An aspartate on a β-strand, with two more aspartates close by, marked the acidic end of the binding site on the target, a bacterial response regulator. From there the site ran between a helix and a loop toward a group of arginines.

Target sequence: MSSRILVVDDEPLILSSIERALERVGYDVVTVSDRKGFFSAMDGGGFSLVILDLHLNDLSMEEIISATKEKSPEAGFLVISGSDSVDDLPYIQKPFMIKELRARVKEILNERS

Starting minibinder, 94 residues: MSAEEELKERIKKAKKVIKKANKLVKEKKVDEDIMFDLSNAGLALLKALKKYKKQGKPDKKLIKKARKLEKEAFALHFRLQEAMEAVEEEKKKR

Predicted structure:
Amino acid sequence: MSSRILVVDDEPLILSSIERALERVGYDVVTVSDRKGFFSAMDGGGFSLVILDLHLNDLSMEEIISATKEKSPEAGFLVISGSDSVDDLPYIQKPFMIKELRARVKEILNERS
Amino acid sequence: MSAEEELKERIKKAKKVIKKANKLVKEKKVDEDIMFDLSNAGLALLKALKKYKKQGKPDKKLIKKARKLEKEAFALHFRLQEAMEAVEEEKKKR
Repeated sequence: MSSRILVVDDEPLILSSIERALERVGYDVVTVSDRKGFFSAMDGGGFSLVILDLHLNDLSMEEIISATKEKSPEAGFLVISGSDSVDDLPYIQKPFMIKELRARVKEILNERS
Repeated sequence: MSAEEELKERIKKAKKVIKKANKLVKEKKVDEDIMFDLSNAGLALLKALKKYKKQGKPDKKLIKKARKLEKEAFALHFRLQEAMEAVEEEKKKR
């Protein structure tokens, strides 16, 4: 079974691009763009990684982390960050190359296996 | 220059770069210059936006505009990378 990854971002082009980039290397990717979509997807659980944008309009990072720890406790996190570091979570800084994204995801998933 | 004036300048520059990038994407033309321009435009917007939000009573409408443009620049940058990746894969298939 391939690792299942949830991607949370309110920009549709970002979601589709990350989905394609990760699916091309064998991951099962679910994308959500808003609060309702996130909680609906997370209710089912079963994620190995949650990728999230630091700046979302209707959903805080704290809410994402809390719900994930409750519904999918084995999942790791990867924060897409603009200019700020994220203290306690793995992050990837925008702008990033697709190869950097794939390498970072692989690294996080291997550390948790 | 004030934080507001700087942000408005970066919005103007980002719109220009995004418009050029959209045209190149539509024409399936990719080059490293536009990738660099998008990267710079997005980073400049983020920096100016952070500074603007810290000073005075920022206009929520201006913040929304800047955030949308930053996300558009990042999305186009990523999409052009996909196009470049596809070209590189074609060259490796002989």

All structures and changes in binding came from computation, not measurement. In the starting model, the binder's third helix lay along the site, with Lys71 meeting the target's Asp9, Asp10 and Asp53, Phe78 in the middle, and Glu85 facing the target's Arg24 and Arg102. Each variant was made from, and compared with, the best design so far, called the current lead.

Phe78→Thr scored far below the starting design. The phenylalanine had rested in a largely hydrophobic pocket formed by the target's Ser17, Ile18, Ala21, Phe96, Ile98 and Leu101. With threonine the binder could not be placed reliably, probably because a short, polar side chain could not fill that space.

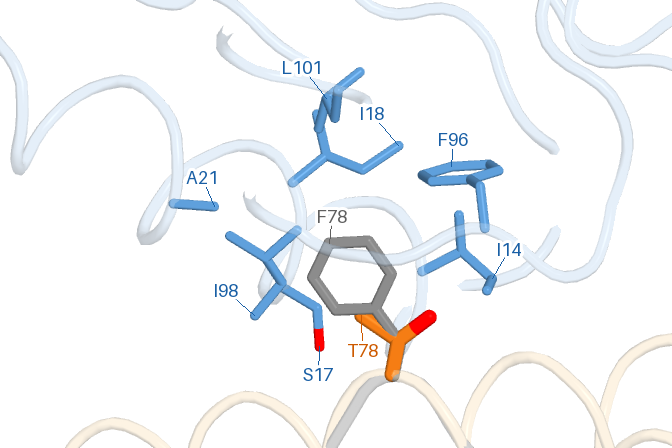
Binder Phe78→Thr laid onto the earlier pose, with the old side chain gray, the new one orange, and target residues including Ile18, Phe96 and Ile98 blue. Dashes in these pictures mark polar contacts in a single prediction; some don't hold up in repeat predictions, and the text doesn't count them.

Ala75→Glu + Phe78→Glu + Gln81→Asn sharply reduced predicted binding. On either side of the pocket residue, Ala75 had touched the target's Leu13 and Ile14, and Gln81 had hydrogen-bonded to the target backbone at Phe96 and Ile98. No dependable pose emerged. Carboxylates are costly to bury against nonpolar surfaces and asparagine has less reach than glutamine, so any of the mutations could have contributed.

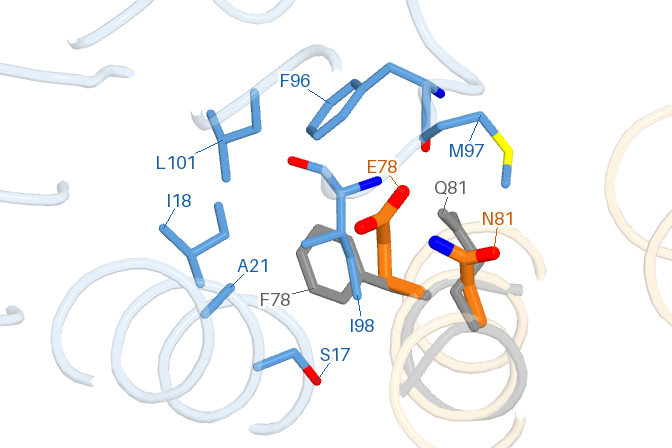
Binder Phe78→Glu + Gln81→Asn laid onto the earlier pose, beside target Phe96, Met97 and Ile98.

With His77→Tyr, predicted binding was reduced. This third-helix histidine had only grazed the target loop at Pro95, Phe96 and Met97, whereas tyrosine settled against Pro95. The closer contact offered no clear explanation for the decline.

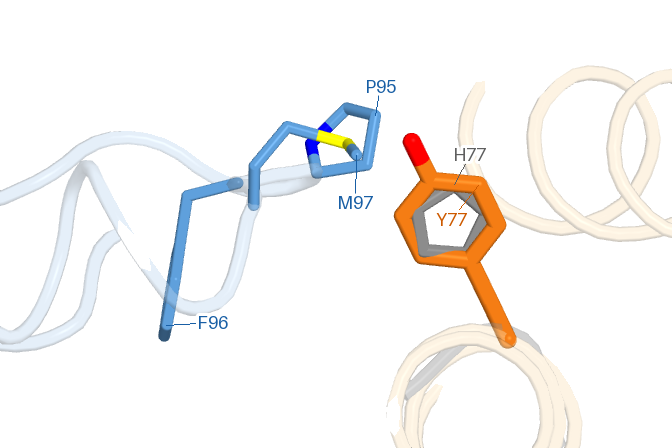
Binder His77→Tyr next to target Pro95, Phe96 and Met97.

Arg79→Leu improved predicted binding, and this variant became the current lead. Arginine had skimmed the target's Leu13 and Ser17, and leucine made similarly faint contact with Ser17 and Arg20. Its neighbours changed more: binder Ala75 now reached target Glu11, Leu76 reached Leu13, and Phe78 reached Ile14, while binder Phe74 left Ile14 and Phe96. Removing a long, positive side chain near the target's Arg20 may have let the two helices settle together better.

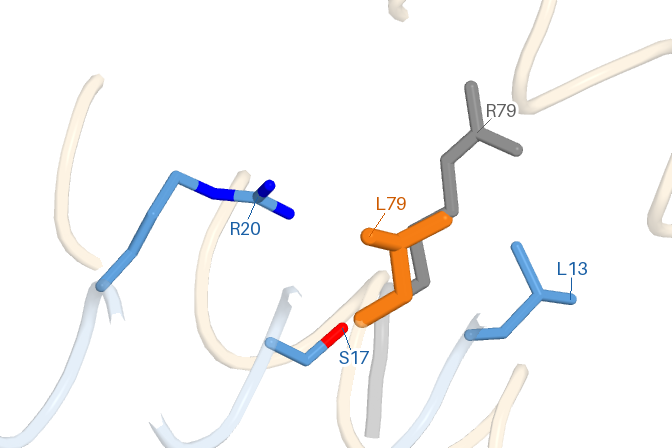
Binder Arg79→Leu with target Leu13, Ser17 and Arg20.

Glu85→Asp scored far below the new lead. Glutamate had formed salt bridges with both Arg24 and Arg102 of the target, but aspartate kept only Arg102, and the binder's Glu82 lost its own bridge to Arg24. The charge was the same, which suggested that a side chain one methylene shorter could not hold this arrangement together.

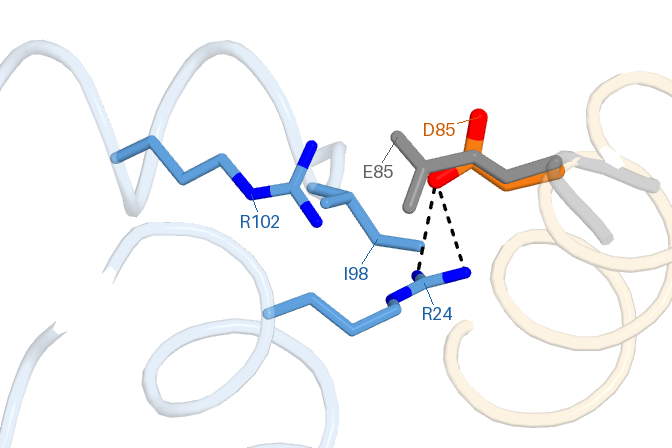
Binder Glu85→Asp with target Arg24, Ile98 and Arg102.

For Lys71→Asn + Phe74→Tyr + Phe78→Met, predicted binding was reduced. Asparagine still touched the target's Glu11 but gave up the salt bridges to the aspartate cluster and a hydrogen bond to the His55 backbone. Tyrosine lay against target Lys94 and Pro95, as phenylalanine had. Methionine stayed in the pocket, although it reached only Ser17, Ile18 and Phe96. Lost charge pairing and thinner packing were both plausible causes, and their effects could not be separated.

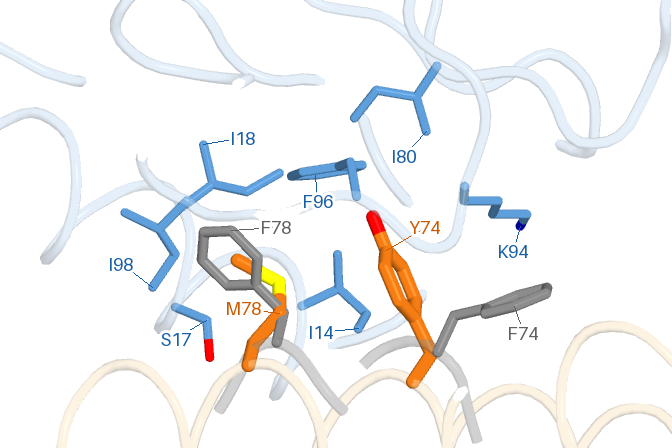
Binder Phe74→Tyr + Phe78→Met among target Ser17, Ile18, Lys94 and Phe96.

Arg67→Lys greatly reduced predicted binding. The arginine, early in the third helix, had leaned on the target's His55, while lysine found no lasting partner. Binder Lys71 also lost its hydrogen bond to the backbone of that histidine. The flat guanidinium group may have provided a packing surface that lysine's amine lacked, despite their equal charge.

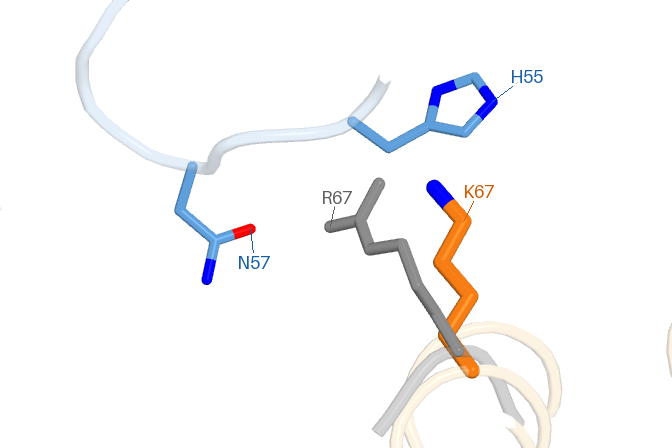
Binder Arg67→Lys near target His55 and Asn57.

The Glu85→Lys variant scored far below the current lead. It put a positive charge where glutamate had paired with the target's Arg24 and Arg102, and the binder's placement became uncertain. Repulsion from those arginines was the likely reason.

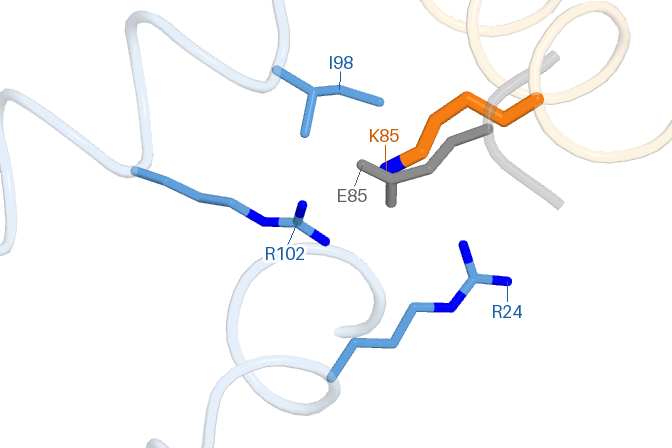
Binder Glu85→Lys shown with target Arg24, Ile98 and Arg102.

Glu85→Ile reduced predicted binding too. Isoleucine exchanged the arginine salt bridges for nonpolar contact with the target's Ile98, and the contacts that binder Ala75, Leu76 and Phe78 had gained with Leu79 disappeared. The setback was smaller than with aspartate, so hydrophobic packing may have partly compensated, and negative charge alone did not appear sufficient here.

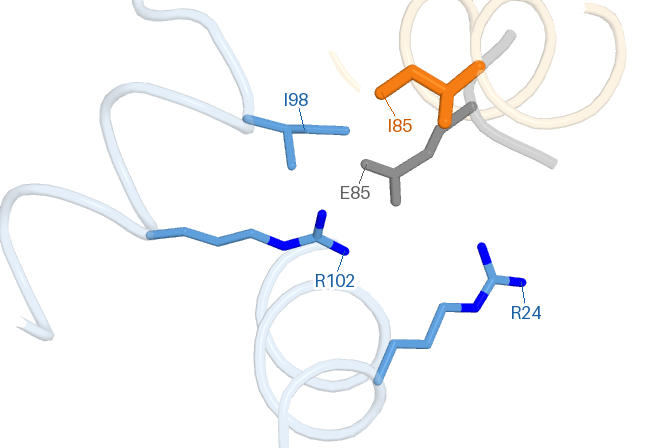
Binder Glu85→Ile beside target Arg24, Ile98 and Arg102.

Predicted binding was much reduced by Leu46→His + Glu82→Gln + Glu85→Trp. Leu46, on the binder's second helix, had touched the target's Gly82, while the two glutamates had between them engaged target Arg20, Arg24 and Arg102. The variant had no trustworthy pose. Removing both acids from this basic patch probably hurt, though tryptophan's bulk or the polar histidine could also have mattered.

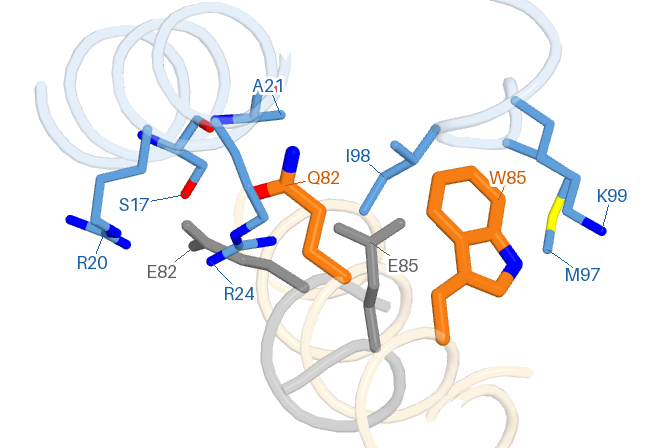
Binder Glu82→Gln + Glu85→Trp laid onto the earlier pose, near target Arg20, Arg24 and Ile98.

Phe78→His scored far below the current lead. Phenylalanine's contacts across the target pocket, from Ile14 to Leu101, gave way to a complex that could not be modelled with confidence. Histidine is aromatic but smaller and more polar, which suggested that the pocket needed hydrophobic bulk more than just a ring.

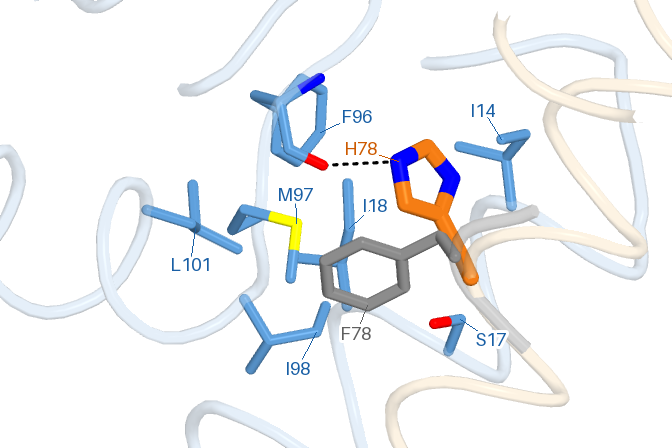
Binder Phe78→His with target Ile14, Ile18, Phe96 and Leu101.

Lys53→Glu scored above the current lead and was carried forward alongside Leu79. Neither side chain at this second-helix position made persistent contact with the target, although binder Leu79 and Glu82 now packed against target Ser17. The charge reversal may have acted indirectly, but the contacts did not establish how.

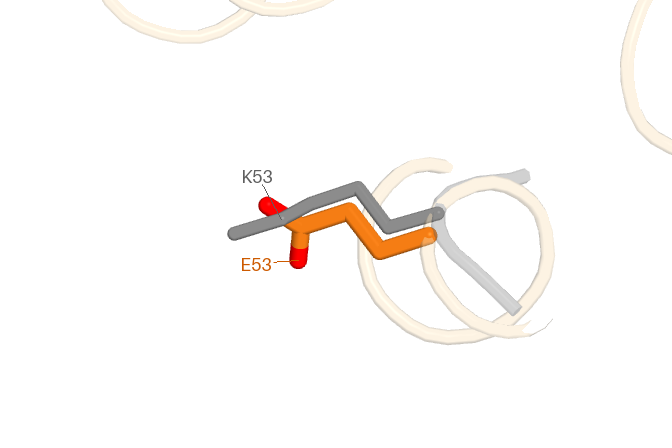
Binder Lys53→Glu, with no target residue close enough to be drawn.

Arg67→Ser + Glu70→Val + Gln81→Met left predicted binding greatly reduced. On the target side, Arg67 had engaged His55, Glu70 had formed a salt bridge with Lys94, and Gln81 had hydrogen-bonded to the Phe96 and Ile98 backbone. None of the replacements held a contact, and the binder adopted a different pose. These polar links probably helped to align the helix, though their individual shares remained unknown.

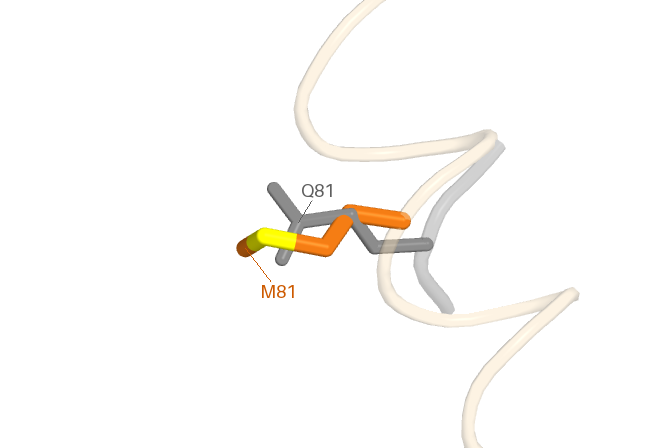
Binder Gln81→Met with the old binder laid onto the new pose and no target residue near enough to draw.

Phe74→Tyr on its own scored far below the current lead. The ring kept contact with the target's Lys94 but traded Pro95 for Ile14 and Phe96, while binder Ala75, Leu76 and Phe78 lost their respective contacts with target Glu11, Leu13 and Ile14. Accommodating the hydroxyl may have disturbed the neighbouring packing. The earlier triple variant containing this mutation had kept Pro95 and suffered less, so the cost seemed to depend on context.

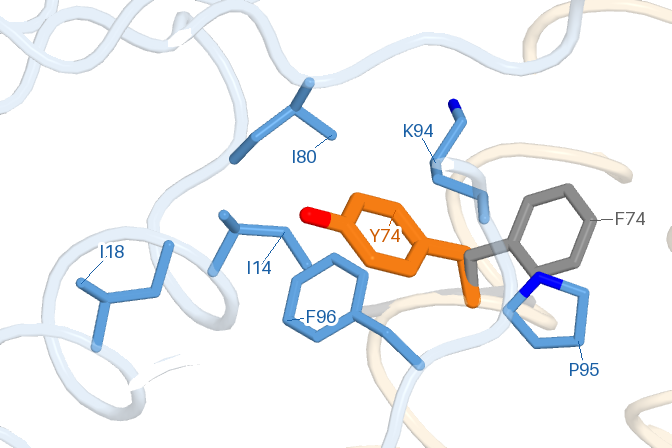
Binder Phe74→Tyr among target Ile14, Lys94, Pro95 and Phe96.

With Glu72→Gln + Phe78→Tyr + Glu82→Leu, predicted binding was improved, and all three mutations entered the current lead. Glu72 had hardly reached the target's Glu11, whereas glutamine lay against both Glu11 and Leu13, perhaps because like charges no longer repelled. Tyrosine kept target Ile14, Ser17, Phe96 and Ile98, leaving Ile18, Ala21 and Leu101 for Pro95. Leucine gave up the salt bridges to target Arg20 and Arg24 but packed against both arginines, as well as Ser17, Ala21 and Ile98, and its backbone hydrogen-bonded to Arg24. Arginine's long hydrocarbon stem can suit such a nonpolar partner. No single mutation could be credited with the gain.

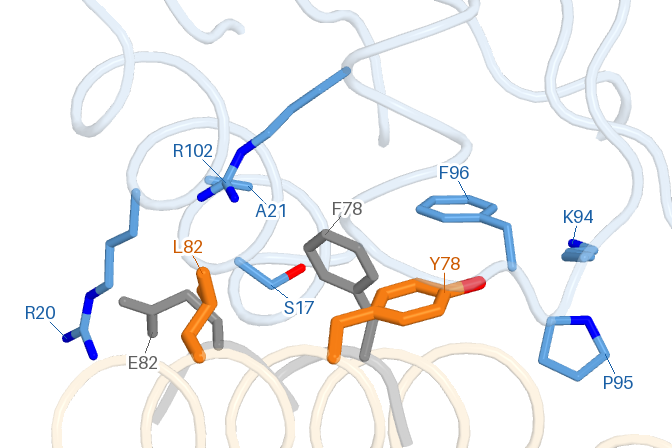
Binder Phe78→Tyr + Glu82→Leu with target Ser17, Arg20, Ala21, Pro95 and Phe96.

Val87→Ile left predicted binding essentially unchanged and was not kept. Neither residue, late in the third helix, engaged the target steadily, so the extra carbon presumably had little to act on.

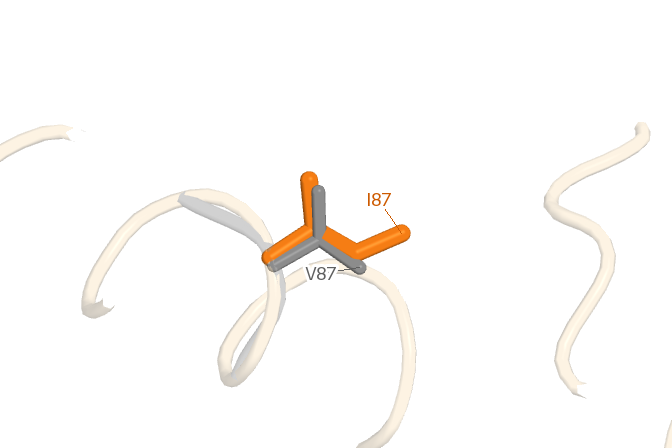
Binder Val87→Ile, with no target residue within drawing range.

The best design overall carried Lys53→Glu + Glu72→Gln + Phe78→Tyr + Arg79→Leu + Glu82→Leu. It scored far above the start, and its interface was predicted with confidence.

Final sequence: MSAEEELKERIKKAKKVIKKANKLVKEKKVDEDIMFDLSNAGLALLKALKKYEKQGKPDKKLIKKARKLEKQAFALHYLLQLAMEAVEEEKKKR

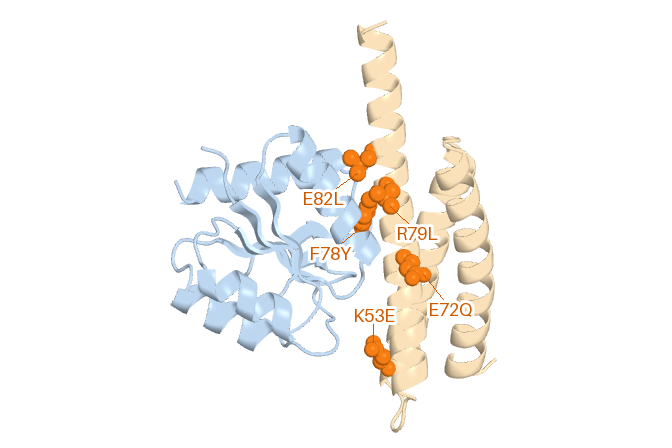
The whole final complex, with the target pale blue, the binder pale orange, and side chains that differ from the start as orange spheres.

The predictions favored a binder helix with a hydrophobic middle and complementary charges at its ends. At the target's acidic end, that meant Lys71 for the aspartate cluster, Arg67 for His55, Glu70 for Lys94 and Lys68 for Glu11. At the basic end, it meant Glu85, long enough to reach both Arg24 and Arg102. Between them, the favored binder had a large aromatic residue at 78 (phenylalanine, or tyrosine together with Gln72 and Leu82), phenylalanine at 74, and Gln81 bonding to the target backbone. Its Ala75, Leu76, Leu79 and Leu82 formed a nonpolar face along the target helix. The predictions argued against small, charged or strongly polar residues at binder position 78, tyrosine at 74 or 77, and a positive or nonpolar residue at 85. Even swaps that preserved charge, Arg67→Lys and Glu85→Asp, were strongly disfavored, suggesting that shape and reach mattered along with charge.